User: The target is Reactive intermediate/imine deaminase from Actinomycetes.

Target sequence: MISLETFGRTIAPPVNPYSHAARRGRILAVAGQVGIDPRTEEMVPGGADAQAERALLNMQAVLTEADASFEDVIMMRIYLADLADFAAVNKVYTQFFREPFPARTTVGVQLPGDLLVELDALAVLGV

Starting antibody Fv, numbered sequentially along each chain: VH: QVQLVESGGGLVKPGGSLRLSCAASGFTFSKVYMNWVRQAPGKGLEWVGRINSKLRGYTTDHAAPVKGRFAISRDDSENTLYLQMNSLKTEDTAVYYCTTIVVSYEGGTYVQHYVWGQGTMVTVSS VL: DIQMTQSPSSLSASVGDRVTITCRAGQSVLYSLNWYQQKPGKAPKLLIYAADDLQSGVPSRFSGSGSGTDFTLTISSLQREDFATYYCQQIASLWSFGGGTKVEIK

Advisor: Every structure here is computed rather than measured, as is every verdict on whether an edit strengthens, weakens or maintains binding.

User: What does LC Y31W/D53E do?

Advisor: It ranks about level with the start, which remains the current lead. In CDR-L1, LC W31 keeps the tyrosine's packing against target K91 and Q95 and adds V92. In CDR-L2, LC E53 preserves the salt bridge to target K91, so both edits conserve the local chemistry.

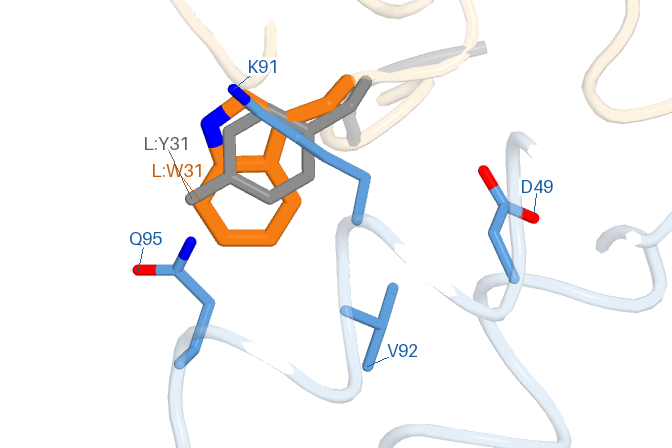
LC Y31W is shown with target K91, V92 and Q95, with the old side chain gray, the new orange and the target blue. These views use one predicted model apiece and draw its polar contacts as dashes; some don't hold up in repeat predictions, and the text doesn't count them.

User: How about HC Y110M with LC Y49P?

Advisor: This mutant ranks worse and has no reliable pose. It removes the CDR-H3 ring that lay against target F86 and T106, and the LC framework ring against target A87. Proline could also distort the framework, but the effects cannot be separated.

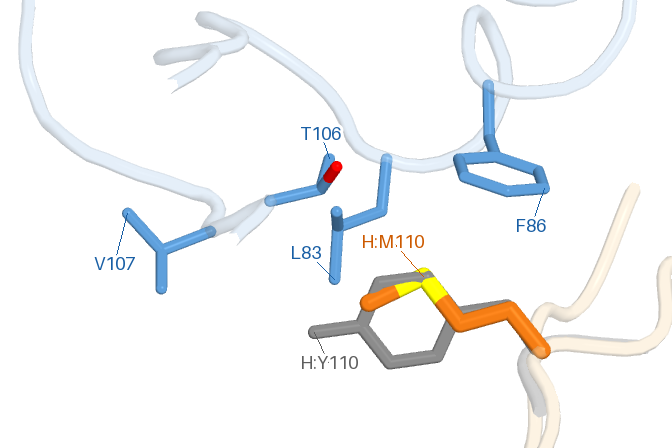
HC Y110M is shown with target F86 and T106.

User: And HC Y33Q/Y110F?

Advisor: It ranks better and becomes the current lead. In CDR-H1, HC Q33 trades packing on target D82 and A84 for a hydrogen bond to D82. HC F110 loses the hydroxyl's bond to the target T106 backbone but still rests on F86 and T106, suggesting that the ring matters more. Either edit could supply the gain.

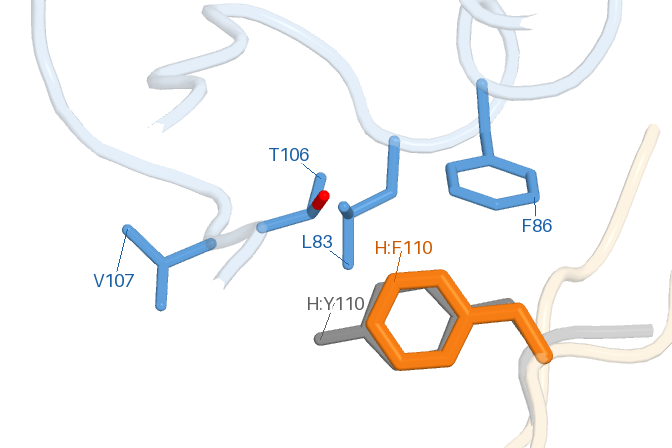
HC Y110F is shown with target F86 and T106.

User: What about HC F110I/Q112F?

Advisor: The pair ranks worse. HC I110 touches target F86 but no longer reaches T106. HC F112 packs against target F86 and A87, giving up glutamine's hydrogen bond to the A87 backbone. A ring at HC 112 apparently cannot replace one at HC 110.

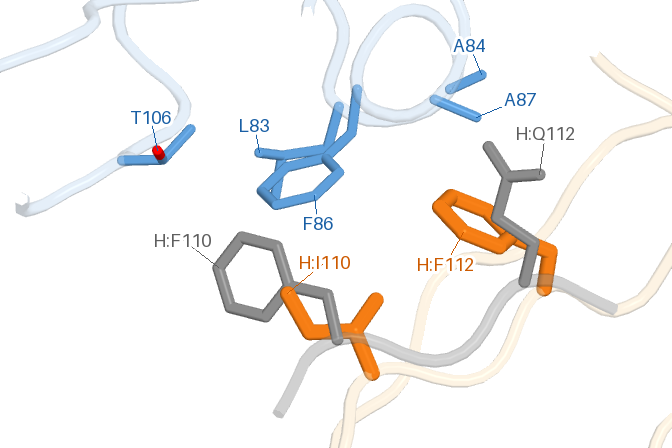
HC F110I/Q112F is shown with target F86, A87 and T106.

User: What happens with HC L55Y and LC A50Y?

Advisor: They rank worse. In CDR-H2, leucine packed against target V109 and Q110, whereas HC Y55 only grazes Q110. LC Y50 contacts target A87 and A88 instead of K91, and LC Y31 and S32 lose their backbone bonds to target D49. The added bulk may shift the light chain.

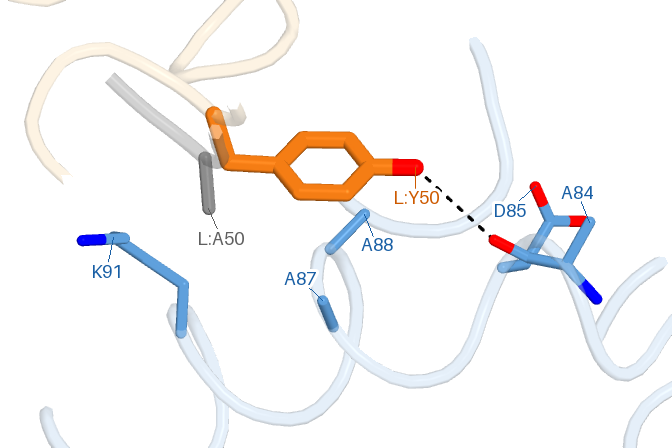
LC A50Y is shown with target A87, A88 and K91.

User: How does LC L30D/Y31S fare?

Advisor: It ranks far worse, and its placement is uncertain. LC L30 lay against target D49 and E53, where an aspartate would probably be repelled. Serine is also likely too small to reproduce LC Y31's packing on target K91, V92 and Q95.

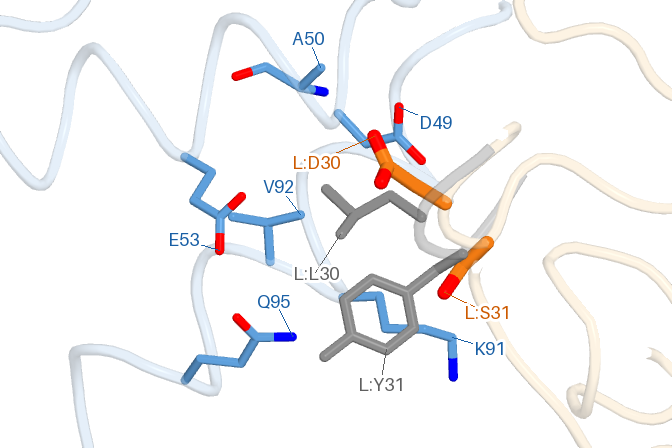
LC L30D/Y31S is shown with target D49, E53, K91, V92 and Q95.

User: And HC L55F with LC Y31Q?

Advisor: That mutant ranks worse. HC F55 loses target V109 and only brushes Q110. LC Q31 keeps target K91 but loses V92, Q95 and the backbone bond to D49, perhaps because a slim polar side chain covers this helical surface less well than a ring.

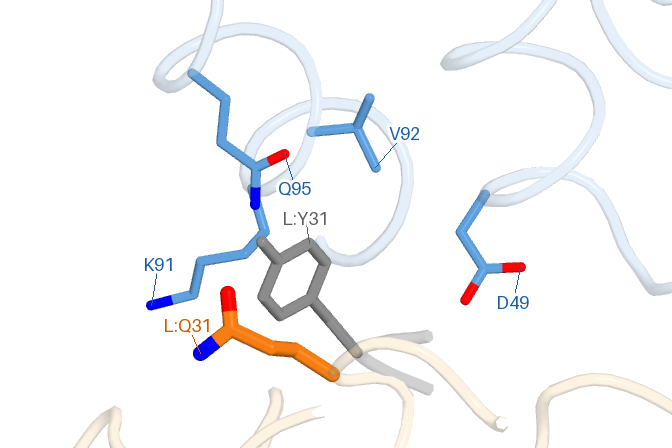
LC Y31Q is shown with target D49, K91, V92 and Q95.

User: What comes of HC Q33R/Q112M?

Advisor: The ranking is essentially unchanged, so the current lead stays. HC R33 forms a salt bridge with target D82, and HC M112 exchanges a hydrogen bond for packing on target A84, F86 and A87. Lost backbone bonds from LC Y31 and S32 to target D49 may offset these gains.

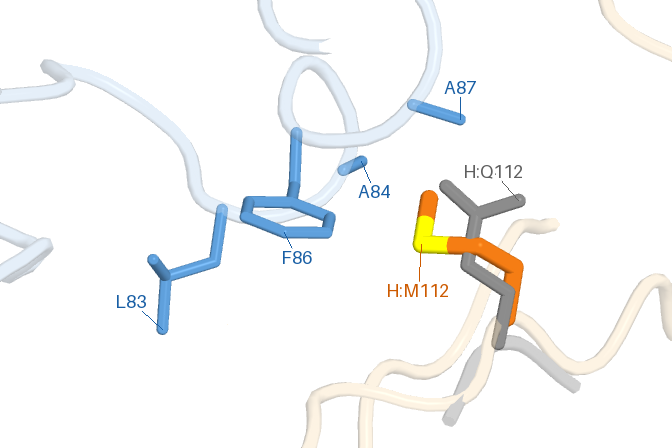
HC Q112M is shown with target A84, F86 and A87.

User: What about HC Q112K with LC S32G?

Advisor: Together they rank far worse, with no dependable structure to inspect. Lysine brings a charge to a position beside nonpolar target A87. Glycine removes LC S32's side-chain hydrogen bond to target D49 and may loosen CDR-L1.

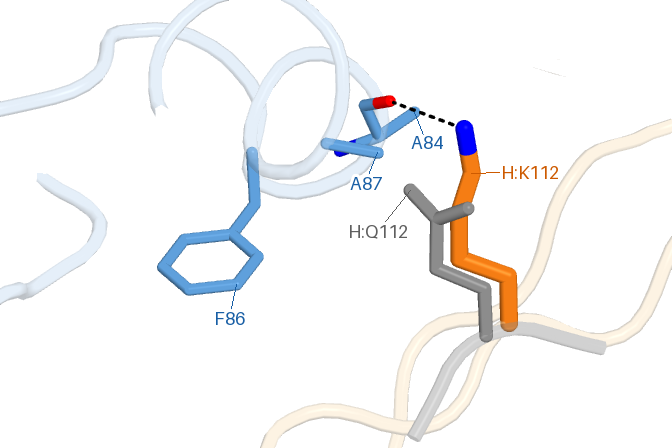
HC Q112K is shown with target A84, F86 and A87.

User: How do HC L55T and LC S32E compare?

Advisor: This mutant ranks better and takes over as the current lead. LC S32 bonded only to target D49, whereas E32 packs against G47, D49 and A88 and hydrogen-bonds to the backbone of A48 and D49. Backbone NH groups suit a carboxylate, which may outweigh repulsion from nearby target D49 and D85. HC T55 loses target V109 and scarcely meets Q110, so the glutamate is the likelier contributor, though it is not tested alone.

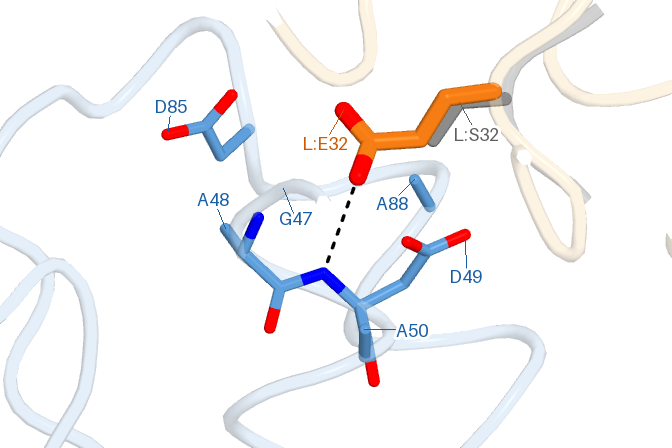
LC S32E is shown with target G47, A48, D49, D85 and A88.

User: And HC R56Y with LC L30F?

Advisor: The result ranks worse. HC Y56 bonds to the target A81 backbone and packs on Q110, but loses arginine's bond to the L115 backbone. LC F30 contacts target D49, A50 and E53 just as leucine did, while LC E32 loses its G47 packing and a bond to the D49 backbone. Disturbing either loop contact could be costly.

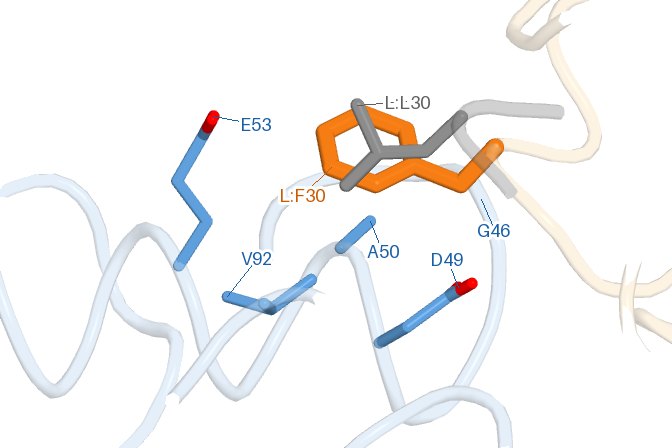
LC L30F is shown with target D49, A50 and E53.

User: What do HC F110W and LC D53Q do?

Advisor: They rank far worse. HC W110 keeps phenylalanine's contacts with target L83, F86 and T106, but neutral LC Q53 loses the salt bridge to target K91. That loss is a plausible cause, although tryptophan's bulk may also hurt.

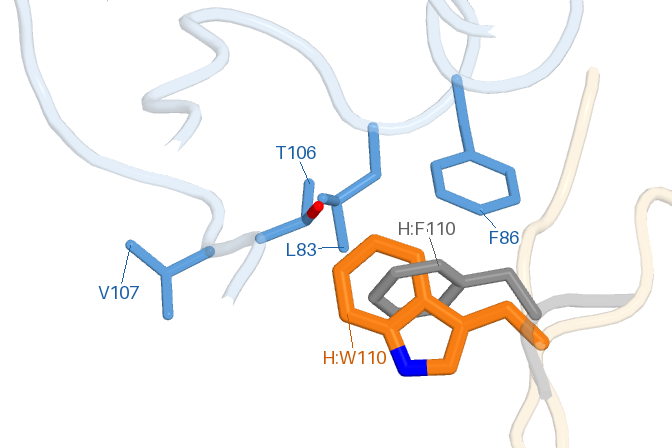
HC F110W is shown with target L83, F86 and T106.

User: How about HC F110R with LC D53K?

Advisor: This pair ranks far worse too, and no pose can be trusted. Arginine would bring charge to the hydrophobic patch at target L83 and F86. LC K53 would face target K91, presumably turning attraction into repulsion.

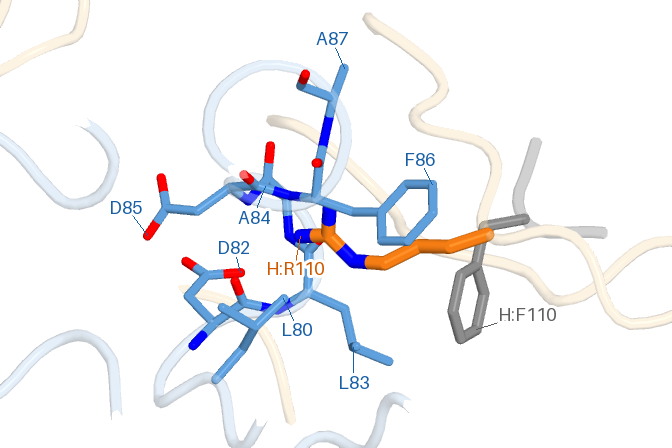
HC F110R, overlaid on the earlier design's pose, is shown with target L83 and F86.

User: And HC F110W with LC Y31K?

Advisor: It ranks far worse, again without a reliable pose. LC K31 replaces the ring lying on target K91 and V92 with a charge that K91 should repel. Both mutants carrying HC W110 fare badly, but each has another suspect edit.

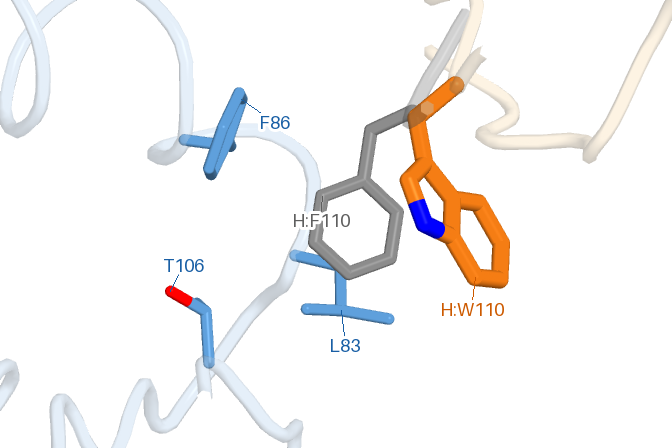
HC F110W, overlaid on the earlier design's pose, is shown with target L83, F86 and T106.

User: What about HC F110V with LC E32T?

Advisor: The mutant ranks far worse. HC V110 retains target F86 but loses L83 and T106. LC T32 bonds to target D49 and touches A88, yet lacks glutamate's bonds to the A48 and D49 backbone. Both side chains seem too short.

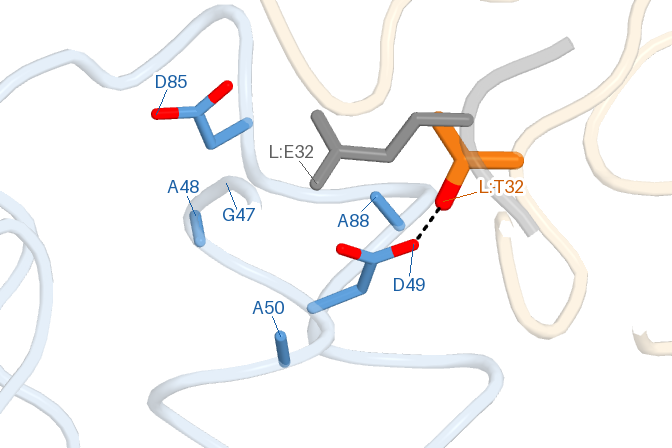
LC E32T is shown with target G47, A48, D49 and A88.

User: What is the effect of HC V111I/Q112P?

Advisor: It ranks better and is now the current lead. Neither new residue contacts the target consistently, and by this stage HC Q112 only skimmed target A84 and A87. HC R56 gains a bond to the target L111 backbone, but the contacts do not really explain the improvement. Proline might stiffen CDR-H3 in a useful shape.

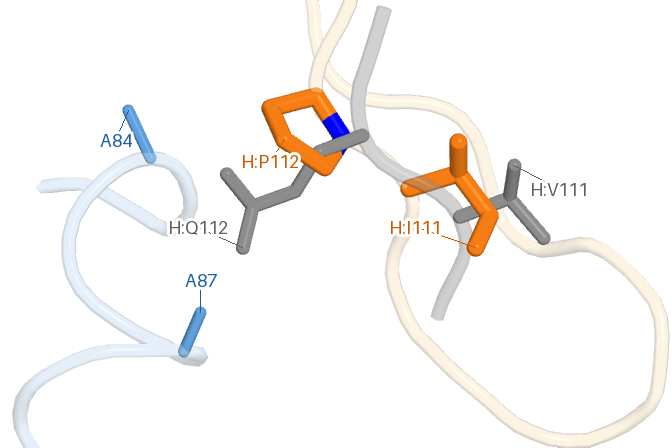
HC V111I/Q112P is shown with target A84 and A87.

User: And HC T109A/F110Y?

Advisor: It ranks about the same, so neither edit is kept. HC A109 packs against target F86, which threonine only grazed. HC Y110 keeps target L83, F86 and T106 and restores the bond to the T106 backbone, with no net benefit for the pair.

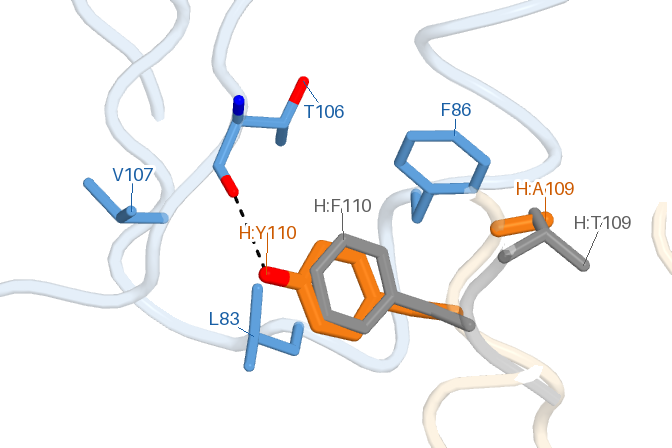
HC T109A/F110Y is shown with target L83, F86 and T106.

User: Which design is best overall?

Advisor: The one carrying HC Y33Q/L55T/Y110F/V111I/Q112P and LC S32E. It ranks far better than the start, and its interface is predicted with confidence.

Its sequence is: VH: QVQLVESGGGLVKPGGSLRLSCAASGFTFSKVQMNWVRQAPGKGLEWVGRINSKTRGYTTDHAAPVKGRFAISRDDSENTLYLQMNSLKTEDTAVYYCTTIVVSYEGGTFIPHYVWGQGTMVTVSS VL: DIQMTQSPSSLSASVGDRVTITCRAGQSVLYELNWYQQKPGKAPKLLIYAADDLQSGVPSRFSGSGSGTDFTLTISSLQREDFATYYCQQIASLWSFGGGTKVEIK

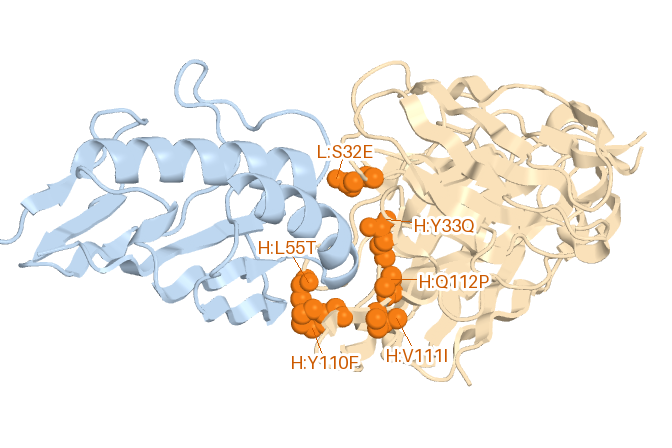
The final complex shows the target in pale blue, the binder in pale orange and the changed side chains as orange spheres.

User: What does this target want from a binder?

Advisor: The predictions favor phenylalanine or tyrosine at HC 110 against target L83, F86 and T106, with hydrophobic HC I101 and V103 covering A84. Around target K91, they favor an aromatic at LC 31 and acidic residues at LC 52 and 53. Glutamate at LC 32 and arginine at HC 56 reach the backbone around target A48 and L115, respectively. Leucine at LC 30, a small LC 50 and proline at HC 112 complete the preferred pattern.

Since the edits come in pairs, individual blame is inferred. Even so, the predictions argue against positive charge near target K91, aspartate at LC 30, nonaromatic residues or tryptophan at HC 110, and added rings at HC 55 or LC 50.